Engineer: How does a nanobody grip a surface where oily side chains sit among amides, hydroxyls and charges? That is the problem at this site on a GntR family transcriptional regulator from Bacillota.

The target: MFRIDQRNSTPIYQQLVQEVKEAILKGLLRPSERLPSVRELAVQLTINPNTIQKSYQELERQGIIENLQGKGTFVAEHYRPTKDRERLSILKDDLRRILVDAHYLGLNEDELLRMVEQLLTELKMGEDNR

The starting nanobody: QVQLQESGGGLVQAGGSLRLSCAVSGSTFGITSLGWYRQAPGKQREFVASITSDGSTFYRDSVKGRFTISRDNAKNTVYLQMNSLKPEDTAVYYCNAEQDVSGSYNPFADYWGQGTQVTVSS

The predicted pose of the binder on its target:
Amino acid sequence: MFRIDQRNSTPIYQQLVQEVKEAILKGLLRPSERLPSVRELAVQLTINPNTIQKSYQELERQGIIENLQGKGTFVAEHYRPTKDRERLSILKDDLRRILVDAHYLGLNEDELLRMVEQLLTELKMGEDNR
Amino acid sequence: QVQLQESGGGLVQAGGSLRLSCAVSGSTFGITSLGWYRQAPGKQREFVASITSDGSTFYRDSVKGRFTISRDNAKNTVYLQMNSLKPEDTAVYYCNAEQDVSGSYNPFADYWGQGTQVTVSS
């Protein structure tokens, strides 16, 4: 089940998109597996259905999920990364800001690289028996 | 960037009516949804109703037919008309806005008001 903290400063939309992506990366949601409907998830999470609609639309735009009319919403069977150059440029700009902030927090290069390595490990291994 | 100010809460007897208002100010370009959540003591905050920029409305099942959301774009205000109120509707009601934010990797933001108390006595 997806965890949403409605009091978190992170928008609910962002939390839901991230939770779905991480569940897929960790293998908790498999290709072609059915996702809850917008209505089902709104009841389960007690959040605005519009937020879920927007989240599913963005995930579909990124090729992560597919909406099959009359049948529901599913994890894409054959995920292919989008080659969205604008989104990549925005991602790079965000990373630059993070690296600058890390400098002013006193992190050196080795500490930064270890932090990244740990996060990559966490996302690839998931939570399935650790 | 977006400020939300609720008003219209208060004490009302069961079966009564109340109208909540939420004044929206600040950087309002790109707001795609305005709505209401509520939180009773000791419970999770829960969705109540919303209205999108294209006029579509959504309601929690337990309030359908009793509550009506609307907006006045000239006043940048969203309203929640609450009829046939029940004691279980007692909660702090929060206004919420969702906004498309250009130039962001995650292009949506949300905002919350401070809340207004609604108390429905039996």

Analyst: It has to cover the nonpolar groups while offering partners to the polar ones. Every structure and outcome here is predicted, and none is measured. Numbering is sequential along each chain, not by an antibody scheme.

Engineer: Take each mutant against the best design so far. What does Asp110→Ile do in the binder's CDR3?

Analyst: It is predicted to impair binding severely. Asp110 rests against target Pro11 and hydrogen-bonds to the backbone of target Ile12. The mutant has no reliable pose, plausibly because an isoleucine side chain cannot make that bond.

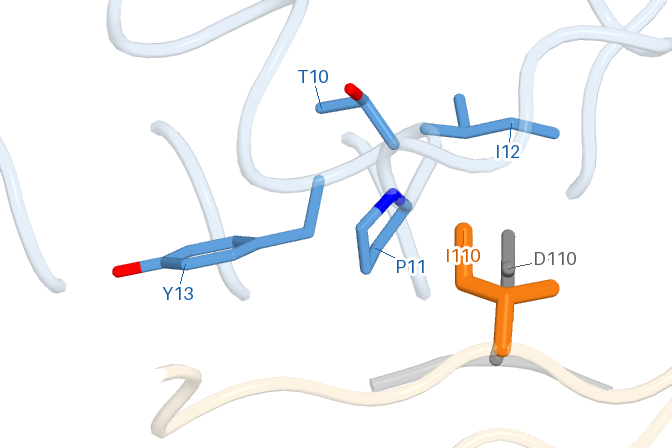
Asp110→Ile overlaid on the earlier pose near target Pro11 and Ile12, with the old side chain gray, the new one orange and target residues blue. Dashes in these pictures mark polar contacts in a single prediction; the description keeps to bonds found in a majority of the models.

Engineer: And Ser50→Thr/Gly103→Arg/Tyr105→Trp?

Analyst: Expected affinity drops sharply. Ser50 in CDR2 hydrogen-bonds to target Asn48, while in CDR3 Gly103 grazes target Ile90 and Tyr105 lies against target Arg87, Ile90 and Leu91. All three replacements are larger, so crowding is possible, but no dependable pose shows it.

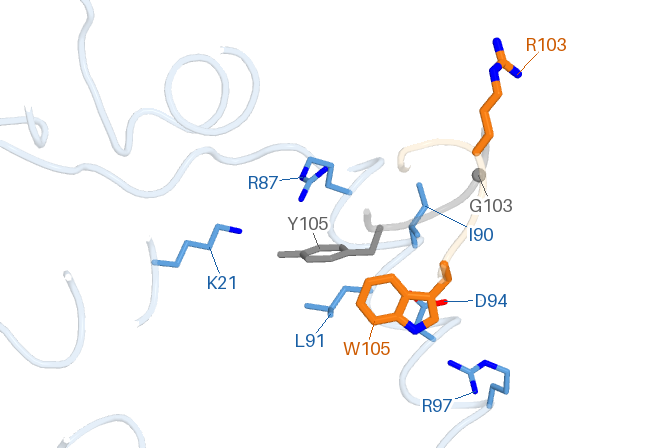
Tyr105→Trp and Gly103→Arg overlaid on the earlier pose near target Arg87, Ile90 and Leu91.

Engineer: What about Ser33→Gly/Ser50→Pro/Phe108→Met?

Analyst: These are predicted to impair binding greatly, leaving its geometry uncertain. Ser33 in CDR1 and Ser50 both hydrogen-bond to target Asn48, and both hydroxyls disappear. So does the Phe108 ring, which meets target Tyr13 and Lys54. Any of these losses could matter.

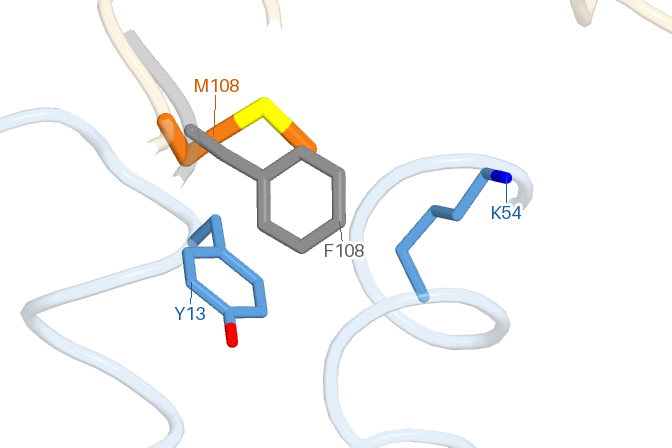
Phe108→Met overlaid on the earlier pose beside target Tyr13 and Lys54.

Engineer: How does Ser33→Gly/Glu98→Tyr/Asp110→Ile fare?

Analyst: It is expected to reduce affinity steeply, with no clear placement. Glu98 in CDR3 hydrogen-bonds to target Asn50 and Thr51, so three polar contact points change together. Asp110→Ile is already damaging alone, which leaves the other two unjudged.

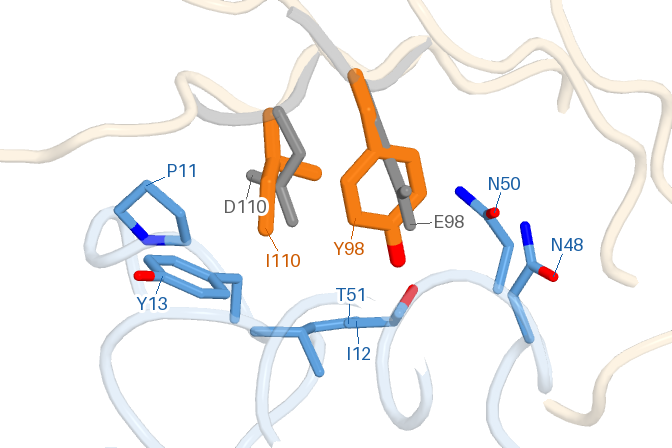
Glu98→Tyr and Asp110→Ile overlaid on the earlier pose near target Ile12, Asn50 and Thr51.

Engineer: And Gly103→His/Asn106→Ser/Pro107→Ile, all in CDR3?

Analyst: The mutant is predicted to impair binding. Asn106 contacts target Gln14, and Pro107 meets target Tyr13. Losing proline may loosen the loop, though the new contacts cannot be modelled confidently.

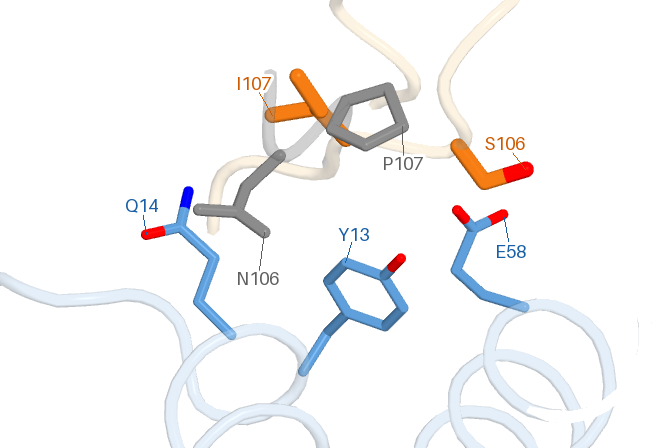
Asn106→Ser and Pro107→Ile overlaid on the earlier pose beside target Tyr13 and Gln14.

Engineer: What comes of Ser33→Asn/Thr52→Leu/Phe108→Met?

Analyst: Predicted binding is badly impaired. The substitutions alter Ser33's bonding group, remove the Phe108 ring and enlarge CDR2's Thr52, which only brushes target Asn50. Without a trustworthy pose, the cause stays open.

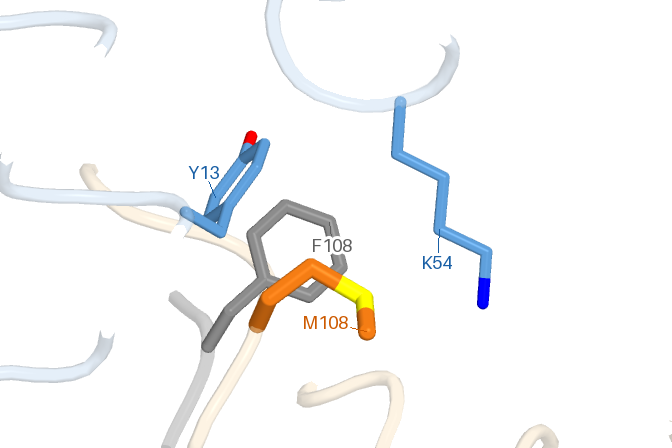
Phe108→Met with target Tyr13 and Lys54.

Engineer: And Phe58→Asn/Gly103→Ala?

Analyst: The pair is expected to reduce affinity. Phe58 in CDR2 leans on target Pro49. A smaller contact there, or less backbone freedom at binder position 103, might be responsible, but the mutant's placement is unresolved.

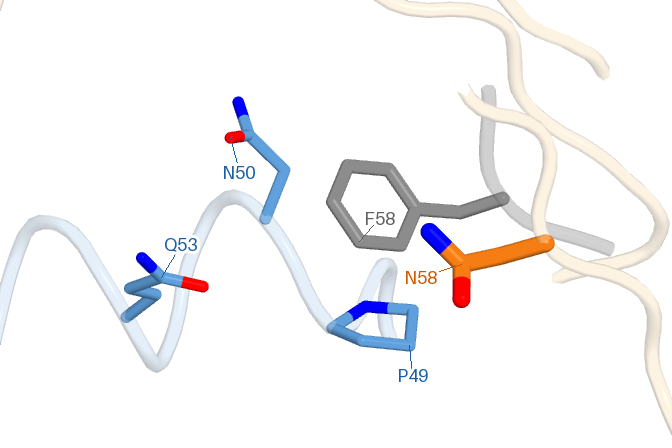
Phe58→Asn with target Pro49, Asn50 and Gln53.

Engineer: What does Asn106→Tyr do alone?

Analyst: It is predicted to improve binding and is carried forward. Where asparagine meets only target Gln14, tyrosine spans target Tyr13, Gln14 and Val17 and hydrogen-bonds to target Gln18. A ring tipped with a hydroxyl seems well suited to this partly oily, partly polar helix. Elsewhere, binder Tyr105 gains a hydrogen bond to target Arg87, and framework Tyr37 loses its packing against target Asn48.

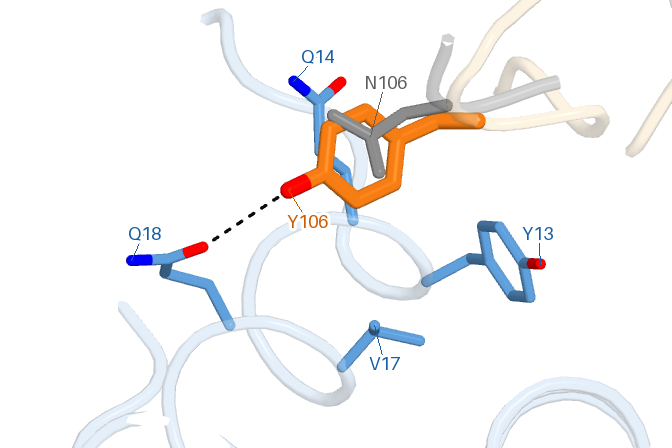
Asn106→Tyr with target Tyr13, Gln14, Val17 and Gln18.

Engineer: On that background, what about Thr32→Ile?

Analyst: A large reduction in affinity is expected. Here Thr32 in CDR1 hydrogen-bonds to target Lys54, and the mutant has no convincing pose. Losing the hydroxyl may be costly in this particular setting.

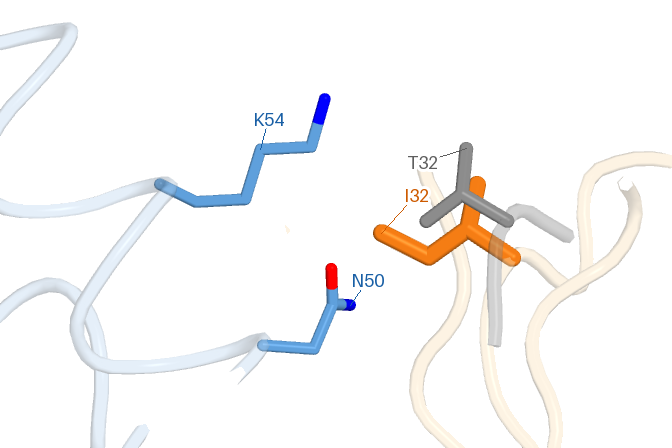
Thr32→Ile with target Asn50 and Lys54.

Engineer: And Glu98→Asn?

Analyst: That substitution is predicted to impair binding. In the best design so far, Glu98 hydrogen-bonds to target Thr51 and forms a salt bridge with target Lys54. Asparagine bonds to target Asn50 and Thr51 but has no charge, and binder Tyr105 loses its bond to target Arg87. Some new packing nearby apparently fails to compensate.

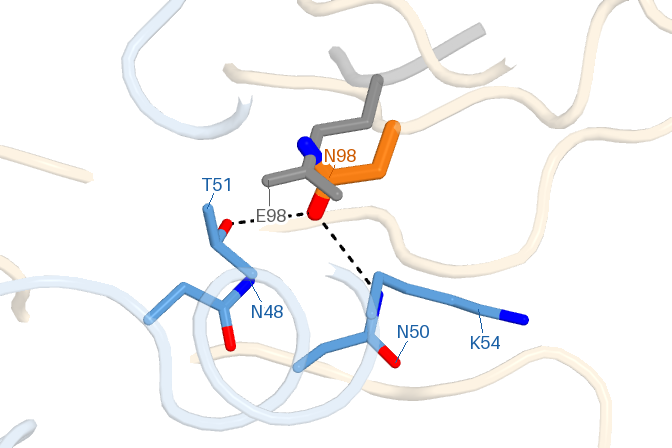
Glu98→Asn with target Asn50, Thr51 and Lys54.

Engineer: What happens with Thr32→Ile/Asp100→Arg/Asp110→Glu?

Analyst: Together they are expected to enhance affinity, and all three are kept. Ile32 trades the hydrogen bond to target Lys54 for packing, while Glu110 preserves the contacts with target Pro11 and Ile12. Asp100 has no steady partner, and Arg100 brings a like charge near target Lys54. Framework Arg45 and Trp112 lose their packing against target Gln6 and Ile12, respectively. These contacts do not explain the gain, but the effect of Ile32 evidently depends on its company.

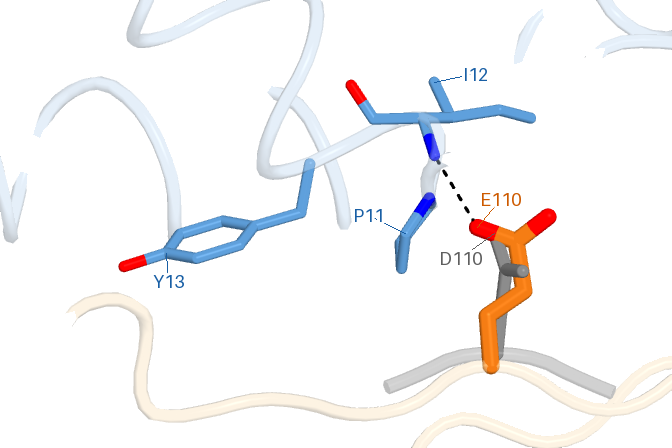
Asp110→Glu with target Pro11, Ile12 and Tyr13.

Engineer: And Phe58→His/Tyr106→Phe?

Analyst: They are predicted to impair binding. His58 still meets target Pro49, and Phe106 still covers target Tyr13, Gln14 and Val17, but the bond to target Gln18 is gone. Binder Tyr105 gains a backbone bond to target Arg87. The missing hydroxyl is a plausible cause, although histidine may contribute.

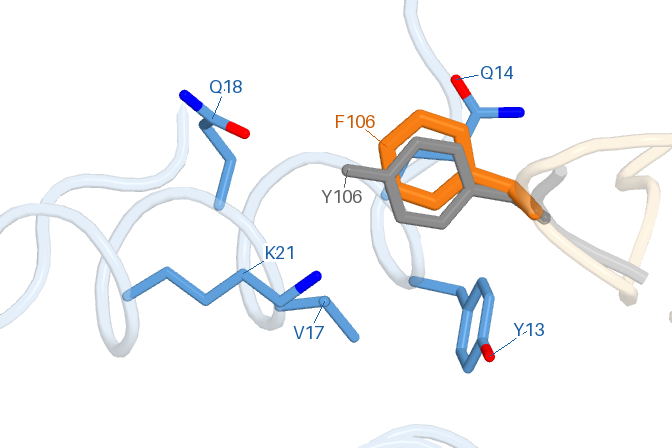
Tyr106→Phe with target Tyr13, Gln14, Val17 and Gln18.

Engineer: How about Ser56→Thr/Phe58→Asn/Phe108→Ile?

Analyst: Binding is predicted to improve, making this the best design so far. Asn58 keeps contact with target Pro49, and Ile108 with target Tyr13 and Lys54, so neither position seems to need a ring. Binder position 56 has no steady contact either way, and Glu98 loses a bond to target Asn50. Nothing here clearly accounts for the gain.

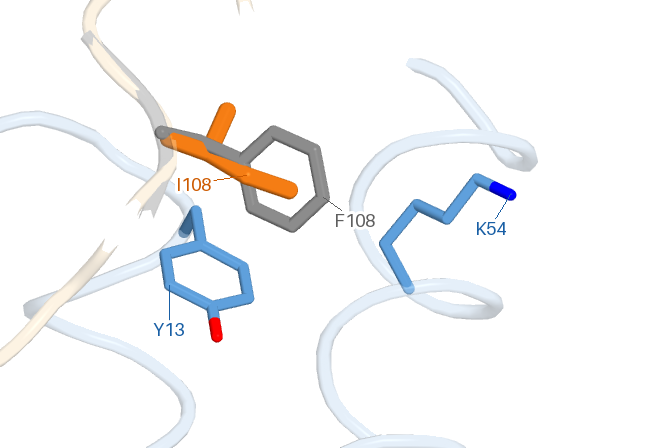
Phe108→Ile with target Tyr13 and Lys54.

Engineer: And Phe29→Ser/Glu110→Asp?

Analyst: This mutant is expected to enhance affinity, and both substitutions stay. Position 29 in CDR1 makes no lasting target contact before or after. Asp110 has the same partners as glutamate, while binder Arg45 and Trp112 regain their packing against target Gln6 and Ile12. The shorter acid may seat the framework better, though Ser29 could also help.

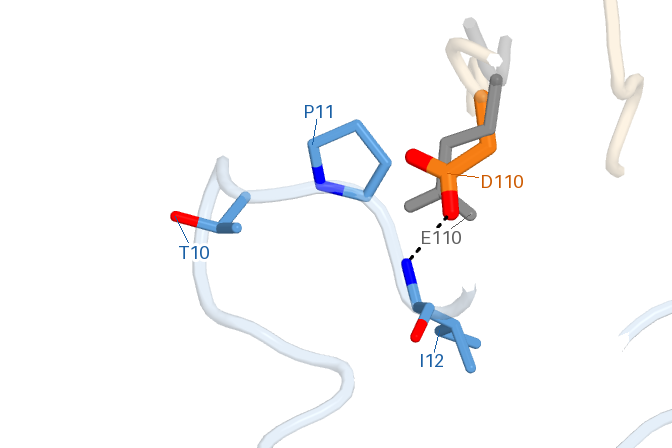
Glu110→Asp with target Thr10, Pro11 and Ile12.

Engineer: What does Asn58→Ile/Tyr105→Asp do?

Analyst: It is predicted to impair binding heavily. Ile58 touches target Asn50 as well as Pro49. Asp105 forms a salt bridge with target Arg87 but gives up tyrosine's packing across target Arg87, Ile90 and Leu91. Binder Ser33 also loses its bond to target Asn48, and Glu98 its packing against target Thr51. A charge pair is probably a poor exchange for covering that nonpolar patch.

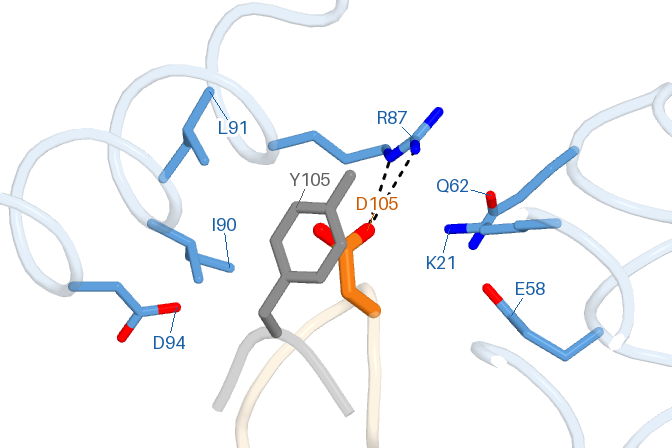
Tyr105→Asp with target Arg87, Ile90 and Leu91.

Engineer: And Ile32→Phe/Tyr105→Gly/Asp110→Tyr?

Analyst: Expected affinity is greatly reduced, and no credible pose emerges. Ile32 only skims target Lys54 at this stage. The other substitutions remove the ring covering target Ile90 and Leu91 and the acid bonding to target Ile12, either of which could explain the loss.

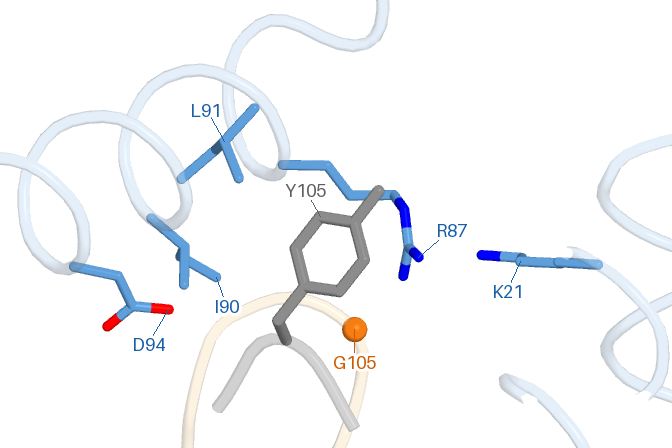
Tyr105→Gly overlaid on the earlier pose near target Arg87, Ile90 and Leu91.

Engineer: Which design is best overall?

Analyst: The one carrying Phe29→Ser/Thr32→Ile/Ser56→Thr/Phe58→Asn/Asp100→Arg/Asn106→Tyr/Phe108→Ile, with Asp110 restored. It is predicted to improve binding greatly over the start, and its interface is modelled with confidence.

Its sequence: QVQLQESGGGLVQAGGSLRLSCAVSGSTSGIISLGWYRQAPGKQREFVASITSDGTTNYRDSVKGRFTISRDNAKNTVYLQMNSLKPEDTAVYYCNAEQRVSGSYYPIADYWGQGTQVTVSS

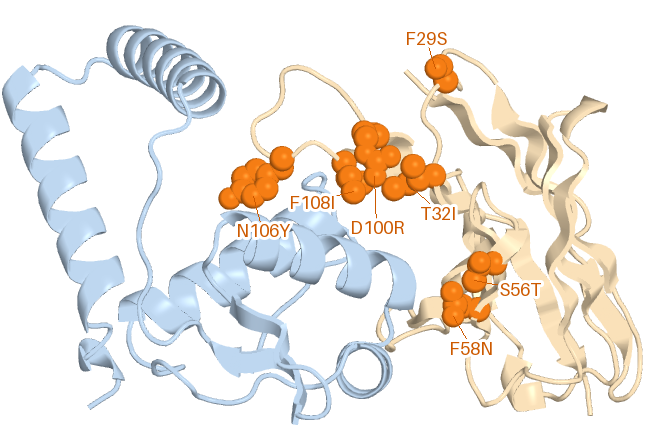
The final complex, with the target pale blue, the binder pale orange and side chains that differ from the start as orange spheres.

Engineer: So what does this target want from a binder?

Analyst: The predictions favor two CDR3 tyrosines. Tyr105 covers target Arg87, Ile90 and Leu91. Tyr106, the only gain isolated by a single substitution, lies along target Tyr13, Gln14 and Val17 and bonds to target Gln18. Beside them, nonpolar Pro107 and Ile108 meet target Tyr13.

They also favor an acid at binder position 110, probably aspartate, for the backbone of target Ile12, and glutamate at 98 near target Thr51 and Lys54. Ser33 and Ser50 offer small hydroxyls to target Asn48, though neither is varied alone. Framework Tyr37 and Phe47, unchanged throughout, hold the target loop around Ile47.

Binder positions 32 and 58 appear to depend on context. The predictions argue against hydrophobic or aromatic residues at 110, neutralizing 98, removing the ring at 105 or dropping the hydroxyl at 106, although the last two rest on combined substitutions.